The target was a thioesterase from Gammaproteobacteria, possibly a single domain of the full protein, and the binder was an 80-residue helical minibinder.

Target sequence: MGAMTPTVRANVKAWECDVMEHMNVQHYLARSAETVGQLEAILGLSTEPKLALLHRTERVLYMREMRNGDSYTVYTGIFSMGESTLTTFSETHNLDANTIAARFVIDLQLVNIDTCEPVPFPETAHRKAQRIIIEPPEDLRPKQTLVQPPQRDLATAKKYNLFDTACGTIEPWECDARGHLHPRFFMSRCSDAVTHLQRQYGLTPAYRKKHGLGSAALEYNIEFHQTLKAGDALMTKSGLRDISGKTQRFFHWLMNAASGQTVATVETTGTLFDFESRKSVPIPDDLRAMAEHCTVEF

Starting binder sequence: SSPIRELLDYLEELQAEKPPSDFSKSEFRKIVVLFNKVRDRDKSEDGQRIFALARKFLLNNGTQAQFEEIIDFARKVVSS

A model of the two together, with the target as the first chain:
Amino acid sequence: MGAMTPTVRANVKAWECDVMEHMNVQHYLARSAETVGQLEAILGLSTEPKLALLHRTERVLYMREMRNGDSYTVYTGIFSMGESTLTTFSETHNLDANTIAARFVIDLQLVNIDTCEPVPFPETAHRKAQRIIIEPPEDLRPKQTLVQPPQRDLATAKKYNLFDTACGTIEPWECDARGHLHPRFFMSRCSDAVTHLQRQYGLTPAYRKKHGLGSAALEYNIEFHQTLKAGDALMTKSGLRDISGKTQRFFHWLMNAASGQTVATVETTGTLFDFESRKSVPIPDDLRAMAEHCTVEF
Amino acid sequence: SSPIRELLDYLEELQAEKPPSDFSKSEFRKIVVLFNKVRDRDKSEDGQRIFALARKFLLNNGTQAQFEEIIDFARKVVSS
């Protein structure tokens, strides 16, 4: 039985914070992506320029906010390692608040970067992995069941009248060293998308300000199907999955606008909270009927 | 064409096929899309009135009377 190892040591910068002075959710993914590069080095894979660990899925649990200036360490271990697959676990520890701010479960696959075909891990990588193999924490919640549409394409999006939300062009500075859109910028598009989705049922910044409401992300589940490169046009189809209780679930299909192919699917869980009481609240009653119309069943 | 015309065209298509009690969730969602286009792209007094009528229709889960009120007013606006 191994132990987790530090893979990122950093602090929260002022420019990483939102209007609430908390680190924005996309910057958590920037640090979880840095962990993959550290794992490549730990496993002895950095000397193989044609091999890379690609994200297949990522689950992010946001547990506590981090504030400007907080110091934190990301600790990382391995849940399991298959022939070409790797499931990692990371925790973001806020050293100044003495809290766990976030957890990440990432499914990775070793591929040849030219062919995108799976490649088996060398035996040396398996031996090196043993030192950081861990058991899942007892309090790690099961992964949410993701939506199962008949197809994830433009025809299905039209049939179900999904909402057009985030769109734009991928820029070179948004890409990783291999020229592919960095995982954090999928998250940034989801942040754009949820804003445009919430407007459909009247949950706007003005409404939240008038009613003293904040919002918080709780969980993201990302499936990566294809890559995007600089110059690619991205579009997003979105819908509301569930509004029961004190949480809301959203889904987004991030698509290559030229091909119409879905490159990533994201499901997010968020909550509203009352600024005065600091407690989670359900969708306000005056918005509920409109939000029900925005809910999609496949 | 104008956001009001787009909304009217779709509502008339539905009117020819079925009553609002038979609209699917997807059909209601398309009405939401179209009425929000009116809110965002038509700031005239007529656009604001259409938005208010459509909102009332959606909040009441689509009564026949409210459906026809939207269509009647939108027809007047489009024809003027």
């Amino acid at each position: 039985m191994g132990a987790m190892t530090p893979t990122v040591r950093a602090n929260v910068k002022a420019w990483e914070c939102d209007v609430m002075e908390h680190m924005n959710v996309q910057h958590y993914l920037a640090r979880s992506a840095e962990t993959v590069g550290q794992l490549e080095a730990i496993l002895g894979l950095s000397t193989e320029p044609k091999l890379a660990l690609l994200h297949r899925t990522e689950r992010v649990l946001y547990m506590r906010e981090m504030r400007n200036g907080d110091s934190y360490t990301v600790y990382t271990g391995i849940f399991s390692m298959g022939e070409s697959t790797l499931t990692t676990f990371s925790e973001t520890h806020n050293l100044d608040a003495n809290t766990i701010a976030a957890r990440f479960v990432i499914d990775l696959q070793l591929v040849n970067i030219d062919t995108c075909e799976p490649v088996p891990f060398p035996e040396t990588a398996h031996r090196k992995a043993q030192r950081i193999i861990i058991e899942p924490p007892e309090d790690l919640r099961p992964k949410q069941t993701l939506v199962q549409p008949p197809q994830r394409d433009l025809a299905t999006a039209k049939k179900y009248n999904l909402f057009d939300t985030a769109c734009g062009t991928i820029e070179p500075w948004e890409c990783d060293a291999r020229g592919h859109l960095h995982p954090r910028f999928f998250m940034s598009r989801c942040s754009d998308a949820v804003t445009h989705l919430q407007r459909q049922y009247g949950l706007t910044p003005a409404y939240r300000k008038k009613h003293g409401l904040g919002s918080a992300a709780l969980e993201y589940n990302i499936e990566f199907h294809q890559t995007l490169k600089a110059g690619d046009a991205l579009m997003t189809k979105s819908g509301l999955r569930d509004i029961s209780g004190k949480t809301q679930r959203f889904f987004h299909w991030l698509m290559n606008a030229a091909s119409g192919q879905t490159v990533a699917t994201v499901e997010t869980t968020g909550t509203l909270f009352d600024f005065e009481s600091r407690k989670s609240v359900p969708i306000p009653d005056d918005l509920r009927a409109m939000a029900e119309h925005c809910t999609v069943e496949f | 064409s104008s956001p009001i015309r787009e909304l009217l065209d779709y509502l008339e298509e539905l009117q020819a096929e079925k009553p609002p009690s038979d609209f699917s969730k997807s059909e209601f969602r398309k009405i939401v899309v179209l009425f929000n286009k009116v809110r965002d792209r038509d700031k005239s007094e007529d656009g604001q009135r259409i938005f208010a009528l459509a909102r009332k229709f959606l909040l009441n889960n689509g009564t026949q009377a409210q459906f026809e009120e939207i269509i009647d007013f939108a027809r007047k606006v489009v024809s003027s």

The site comprised the target's stretch from K159 to F163, the helical residues R199 and Q200, and the C-terminal segment from A289 to E297. The binder met it mainly with helix 2, assisted by L58 and L59 of helix 3. All structures and binding outcomes here were computed, and none rests on a measured affinity. Each mutant was built on, and compared with, the incumbent, meaning the best design up to that point.

## Mutant 1: D40S and N61R

D40S with N61R made predicted binding weaker. Binder loop residue N61 had only grazed target H293, and as arginine it formed a salt bridge with target E292. Position 40, in helix 2, had no stable contact as either residue, but the neighbouring R39 lost its hydrogen bond to the backbone of target R199, along with its closeness to that like charge. The new salt bridge was evidently not enough, although neither mutation could be blamed individually. The starting design remained the incumbent.

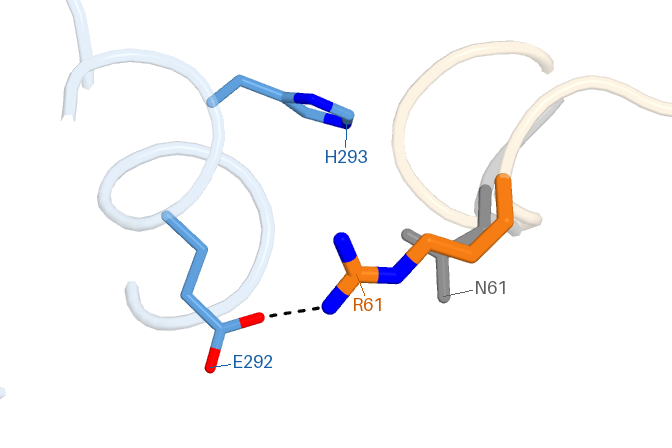
N61R is shown beside target E292 and H293, with the old side chain gray, the new one orange and target residues blue. The close-ups each come from a single predicted structure, whose polar contacts are dashed; the description keeps to bonds found in a majority of the models.

## Mutant 2: S26N and R29V

Computed binding went down sharply with S26N and R29V, and the pair was discarded. Both positions lie in helix 2. Binder S26 had hydrogen-bonded to target N161 and the backbone of K159. Binder R29 had hydrogen-bonded to the backbone of target Y160, N161 and T295 while resting against F163, C294 and V296, thereby linking separate segments of the target. The mutant could not be placed reliably, so its contacts were unknown. A short, nonpolar valine plausibly could not maintain that link, but S26N may also have contributed.

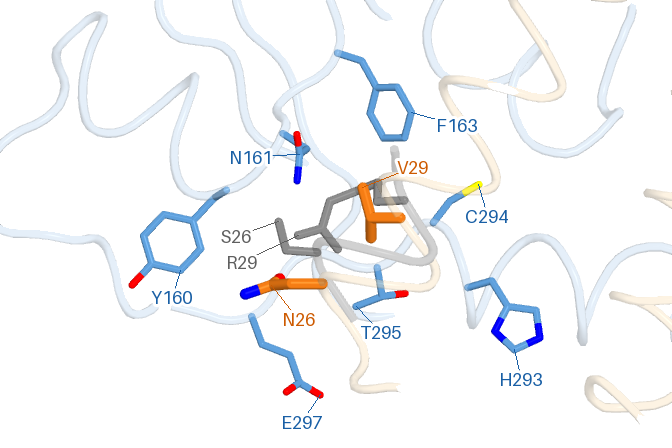
R29V and S26N are shown among target residues including Y160, N161, F163 and T295.

## Mutant 3: R29Y

R29Y was predicted to diminish binding greatly and was not kept. Again no dependable binding mode emerged, and this time the loss could be assigned to binder position 29 alone. Tyrosine is large, but its rigid ring and lone hydroxyl probably could not imitate arginine, whose flexible chain ends in a guanidinium group able to donate hydrogen bonds to several backbone carbonyls at once.

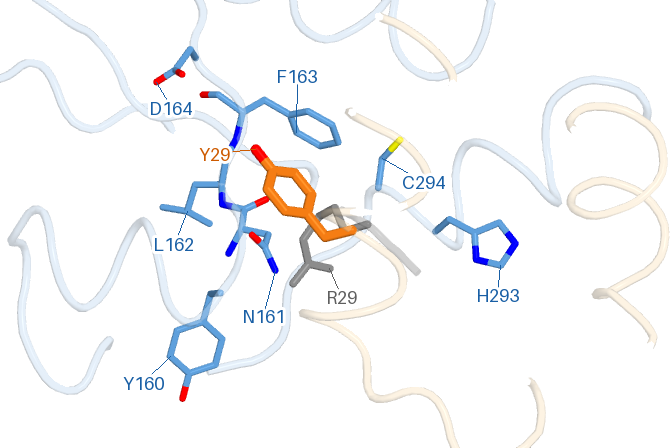
R29Y, laid onto the earlier design's pose, is shown near target Y160, N161, F163 and C294.

## Mutant 4: F35Y and L58I

With F35Y and L58I, predicted binding was much weaker, leaving the incumbent in place. Binder position 35 in helix 2 still lay against target M290. Position 58 in helix 3 still touched M290 and H293 and kept its backbone hydrogen bond to H293. Binder K25 even gained a salt bridge with target E297, so the contacts did not explain the decline. An added hydroxyl or a β-branched side chain may have fitted poorly around the methionine, but the two effects were not separated.

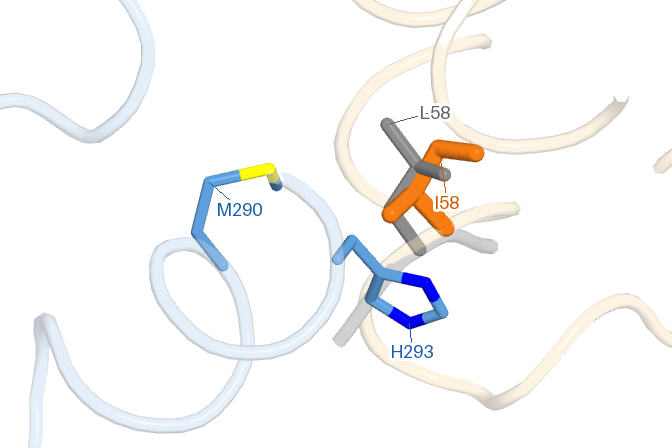
L58I is shown against target M290 and H293.

## Mutant 5: V33F and A74L

V33F and A74L left computed binding essentially unchanged and were not adopted. Binder position 33, in helix 2, contacted target F163 as either valine or phenylalanine, while position 74, in helix 4, made no lasting contact with the target. Elsewhere, binder K25 gained the salt bridge with target E297, F35 lost its contact with M290, and R39 lost its hydrogen bond to the R199 backbone. An aromatic ring beside F163 thus appeared tolerable, with no evident benefit.

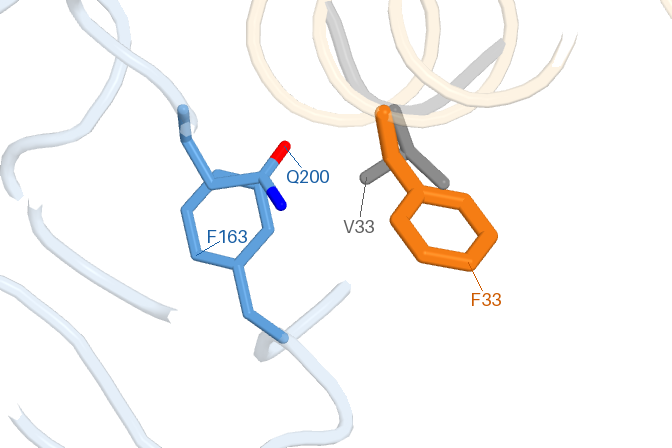
V33F is shown with target F163 and Q200.

## Mutant 6: K30E

K30E sent computed binding steeply down and was rejected. Binder K30, in helix 2, had leaned on target N161, which the glutamate scarcely reached. One helical turn away, binder S26 lost its hydrogen bond to the K159 backbone and its side-chain bond to N161. A negative charge here may have been unwelcome near the target's backbone carbonyls, unsettling the adjacent hydrogen bonds.

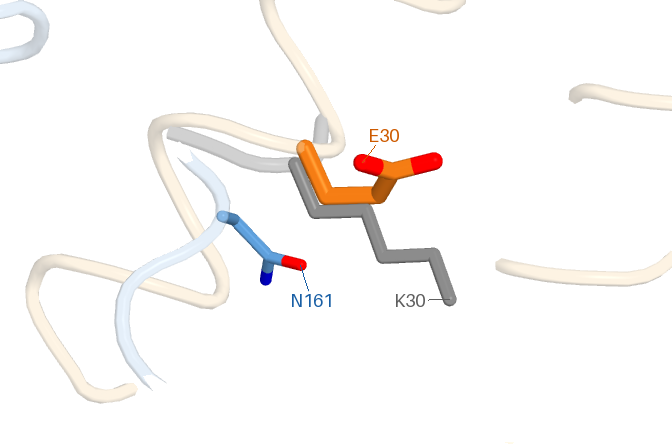
K30E is shown next to target N161.

## Mutant 7: K25Q and L58S

Combining K25Q with L58S gave far weaker predicted binding, and neither was retained. Binder K25, in helix 2, had hydrogen-bonded to the backbone of target E292, and L58 had covered M290 and H293. The position of the mutant on the target was too uncertain to assign new contacts. Serine would offer little nonpolar surface to the methionine, and glutamine would remove a positive charge near an acidic segment. Either change could have been responsible.

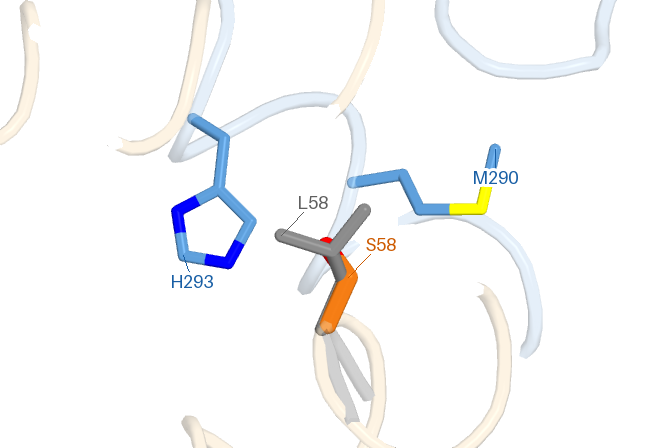
L58S is shown with target M290 and H293.

## Mutant 8: R29S and V32L

R29S together with V32L was predicted to diminish binding severely, so the incumbent stood. No credible arrangement of the complex was obtained. Serine is presumably too short to reach the backbone groups that binder R29 had held. Binder V32, a turn further along helix 2, had nestled among target F163, M290 and H293, where leucine might be crowded, although its effect could not be distinguished from the loss of arginine.

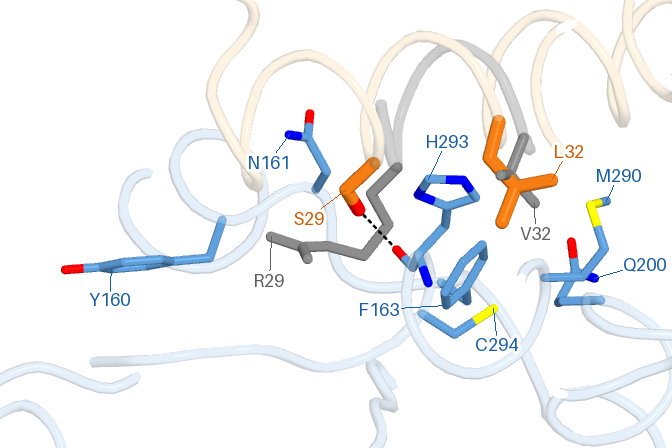
R29S and V32L are shown among target residues including N161, F163, M290 and H293.

## Mutant 9: R29L and N61E

Computed binding dropped heavily for R29L with N61E, and both were set aside. This mutant also lacked a trustworthy placement. Leucine could mimic the nonpolar stem of binder R29 but none of its side-chain hydrogen bonds, which fitted the results with valine, tyrosine and serine. Glutamate at binder position 61 might additionally have been repelled by target E292.

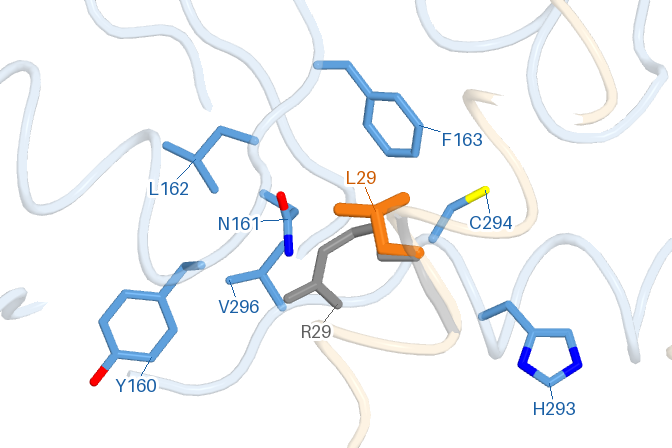
R29L, laid onto the earlier design's pose, is shown near target Y160, N161, F163 and V296.

## Mutant 10: S26D

Predicted binding was weaker with S26D, which was not carried forward. The aspartate touched target Y160 and kept the hydrogen bond from its own backbone to N161, but the serine's other bonds, to N161 and the K159 backbone, disappeared. A hydroxyl can donate a hydrogen bond to a carbonyl whereas a carboxylate cannot, which probably accounted for the difference.

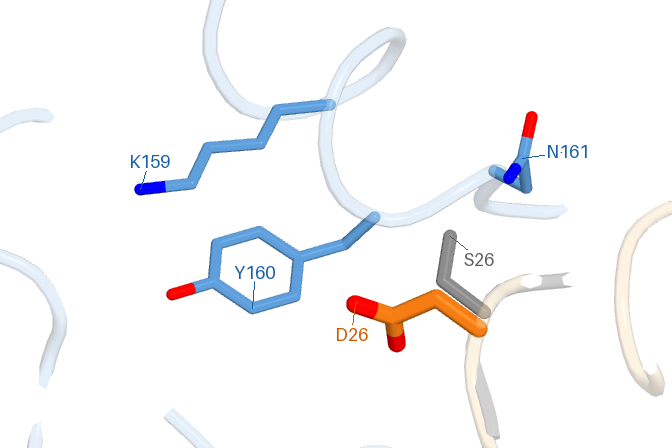
S26D is shown with target K159, Y160 and N161.

## Mutant 11: V33D and I70L

V33D and I70L were predicted to boost binding, and this mutant became the incumbent. Binder D33 still rested on target F163, and position 70, in helix 4, had no persistent target contact before or after. The gains arose elsewhere: binder S26 hydrogen-bonded to the backbone of target Y160, V32 reached Q200, and D40 formed a salt bridge with R199. Helix 2 may have settled more favorably on the site, though neither mutation was tested alone.

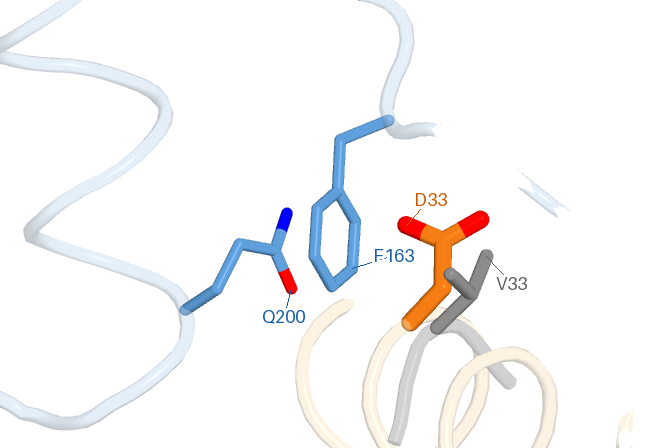
V33D is shown beside target F163 and Q200.

## Mutant 12: F35A

Computed binding went up with F35A, which joined D33 and L70 in the new incumbent. The alanine gave up the contact that binder F35 had made with target M290, and binder R39 lost its hydrogen bond to the R199 backbone. These losses did not explain the gain. One possibility, consistent with the earlier mutant containing F35Y, was that a bulky ring here hindered the fit around M290.

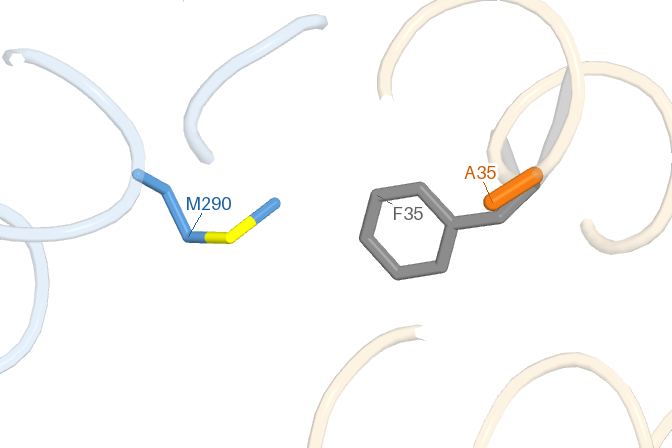
F35A is shown near target M290.

## Mutant 13: K30G and D33K

K30G and D33K made predicted binding stronger, and both passed into the incumbent. Binder G30 only brushed target N161, but K33 extended beyond F163 to lie along N161 and L162 and hydrogen-bond to the L162 backbone. Lysine's long stem and terminal amine seemed to suit this loop, reaching where valine, phenylalanine and aspartate had not. Glycine may have made room for it, so the credit belonged to the pair. The result also suggested that K30E had suffered more from adding glutamate than from removing lysine.

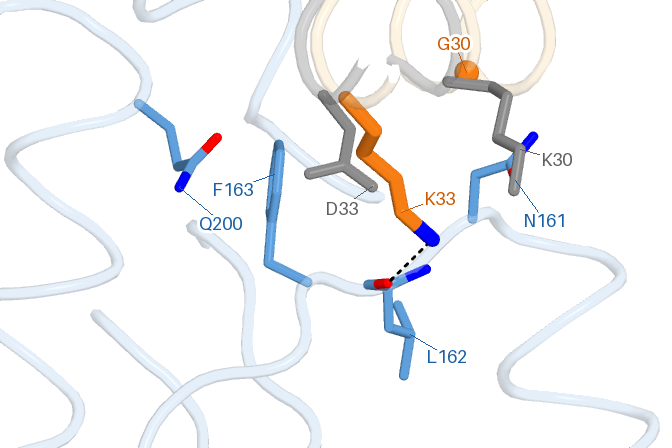
D33K and K30G are shown with target N161, L162, F163 and Q200.

## Mutant 14: R41L

R41L made no appreciable difference to predicted binding, and the incumbent was retained. Neither arginine nor leucine at this position in binder helix 2 engaged the target consistently, which probably explained why charge and polarity mattered so little.

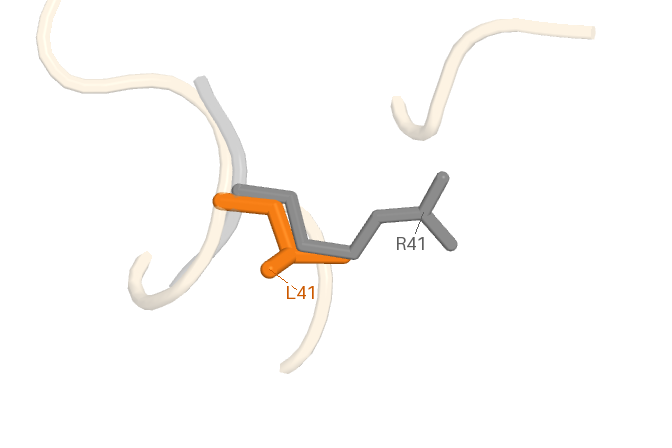
R41L is shown with no target residue close enough to be drawn.

## Mutant 15: F28R and I50V

Computed binding stayed about level with F28R and I50V, and they were not taken up. Binder position 28, in helix 2, lay against target H293 as either residue, suggesting that arginine could stand in for the ring. Position 50, in helix 3, had no stable target contact either way. Binder K25 exchanged its hydrogen bond to the E292 backbone for contact with T295, and S26 lost its side-chain bond to N161, with no clear net effect.

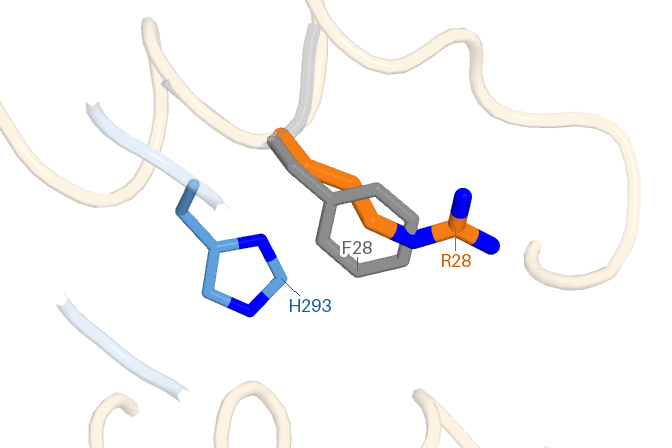
F28R is shown against target H293.

## The final design and the target's preferences

The best design overall was mutant 13, which differed from the start by K30G, V33K, F35A and I70L. Its predicted binding was far stronger than that of the starting design, and its interface was modelled with confidence.

Final binder sequence: SSPIRELLDYLEELQAEKPPSDFSKSEFRGIVKLANKVRDRDKSEDGQRIFALARKFLLNNGTQAQFEELIDFARKVVSS

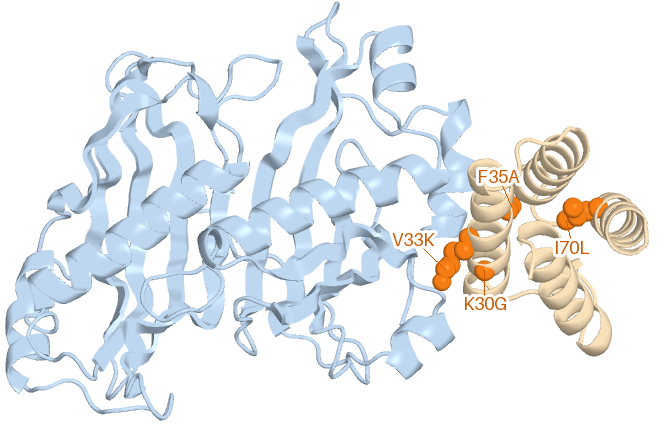
The whole final complex is shown with the target pale blue, the binder pale orange and side chains that differ from the start as orange spheres.

The predictions favored a binder that offered hydrogen-bond donors to the target's exposed backbone. Arginine at binder position 29 was central, bonding in the final design to the backbone of target Y160, N161, H293 and T295. Around it, they favored a small hydroxyl at 26 for K159 and N161, and a long, positively charged side chain at 33 for L162, accompanied by glycine at 30. Binder K25 and N36, the latter never varied, added hydrogen bonds to target E292 and Q200.

Nonpolar contact came from binder V32, L58 and L59 around target M290, with V32 also meeting F163 and position 28 covering H293. Alanine was preferred to phenylalanine at 35. The predictions argued against replacing R29 or placing acidic residues at 26 or 30, and more tentatively against altering V32 or L58, which were changed only alongside other positions. Additional salt bridges at the edge of the site did not reliably strengthen predicted binding.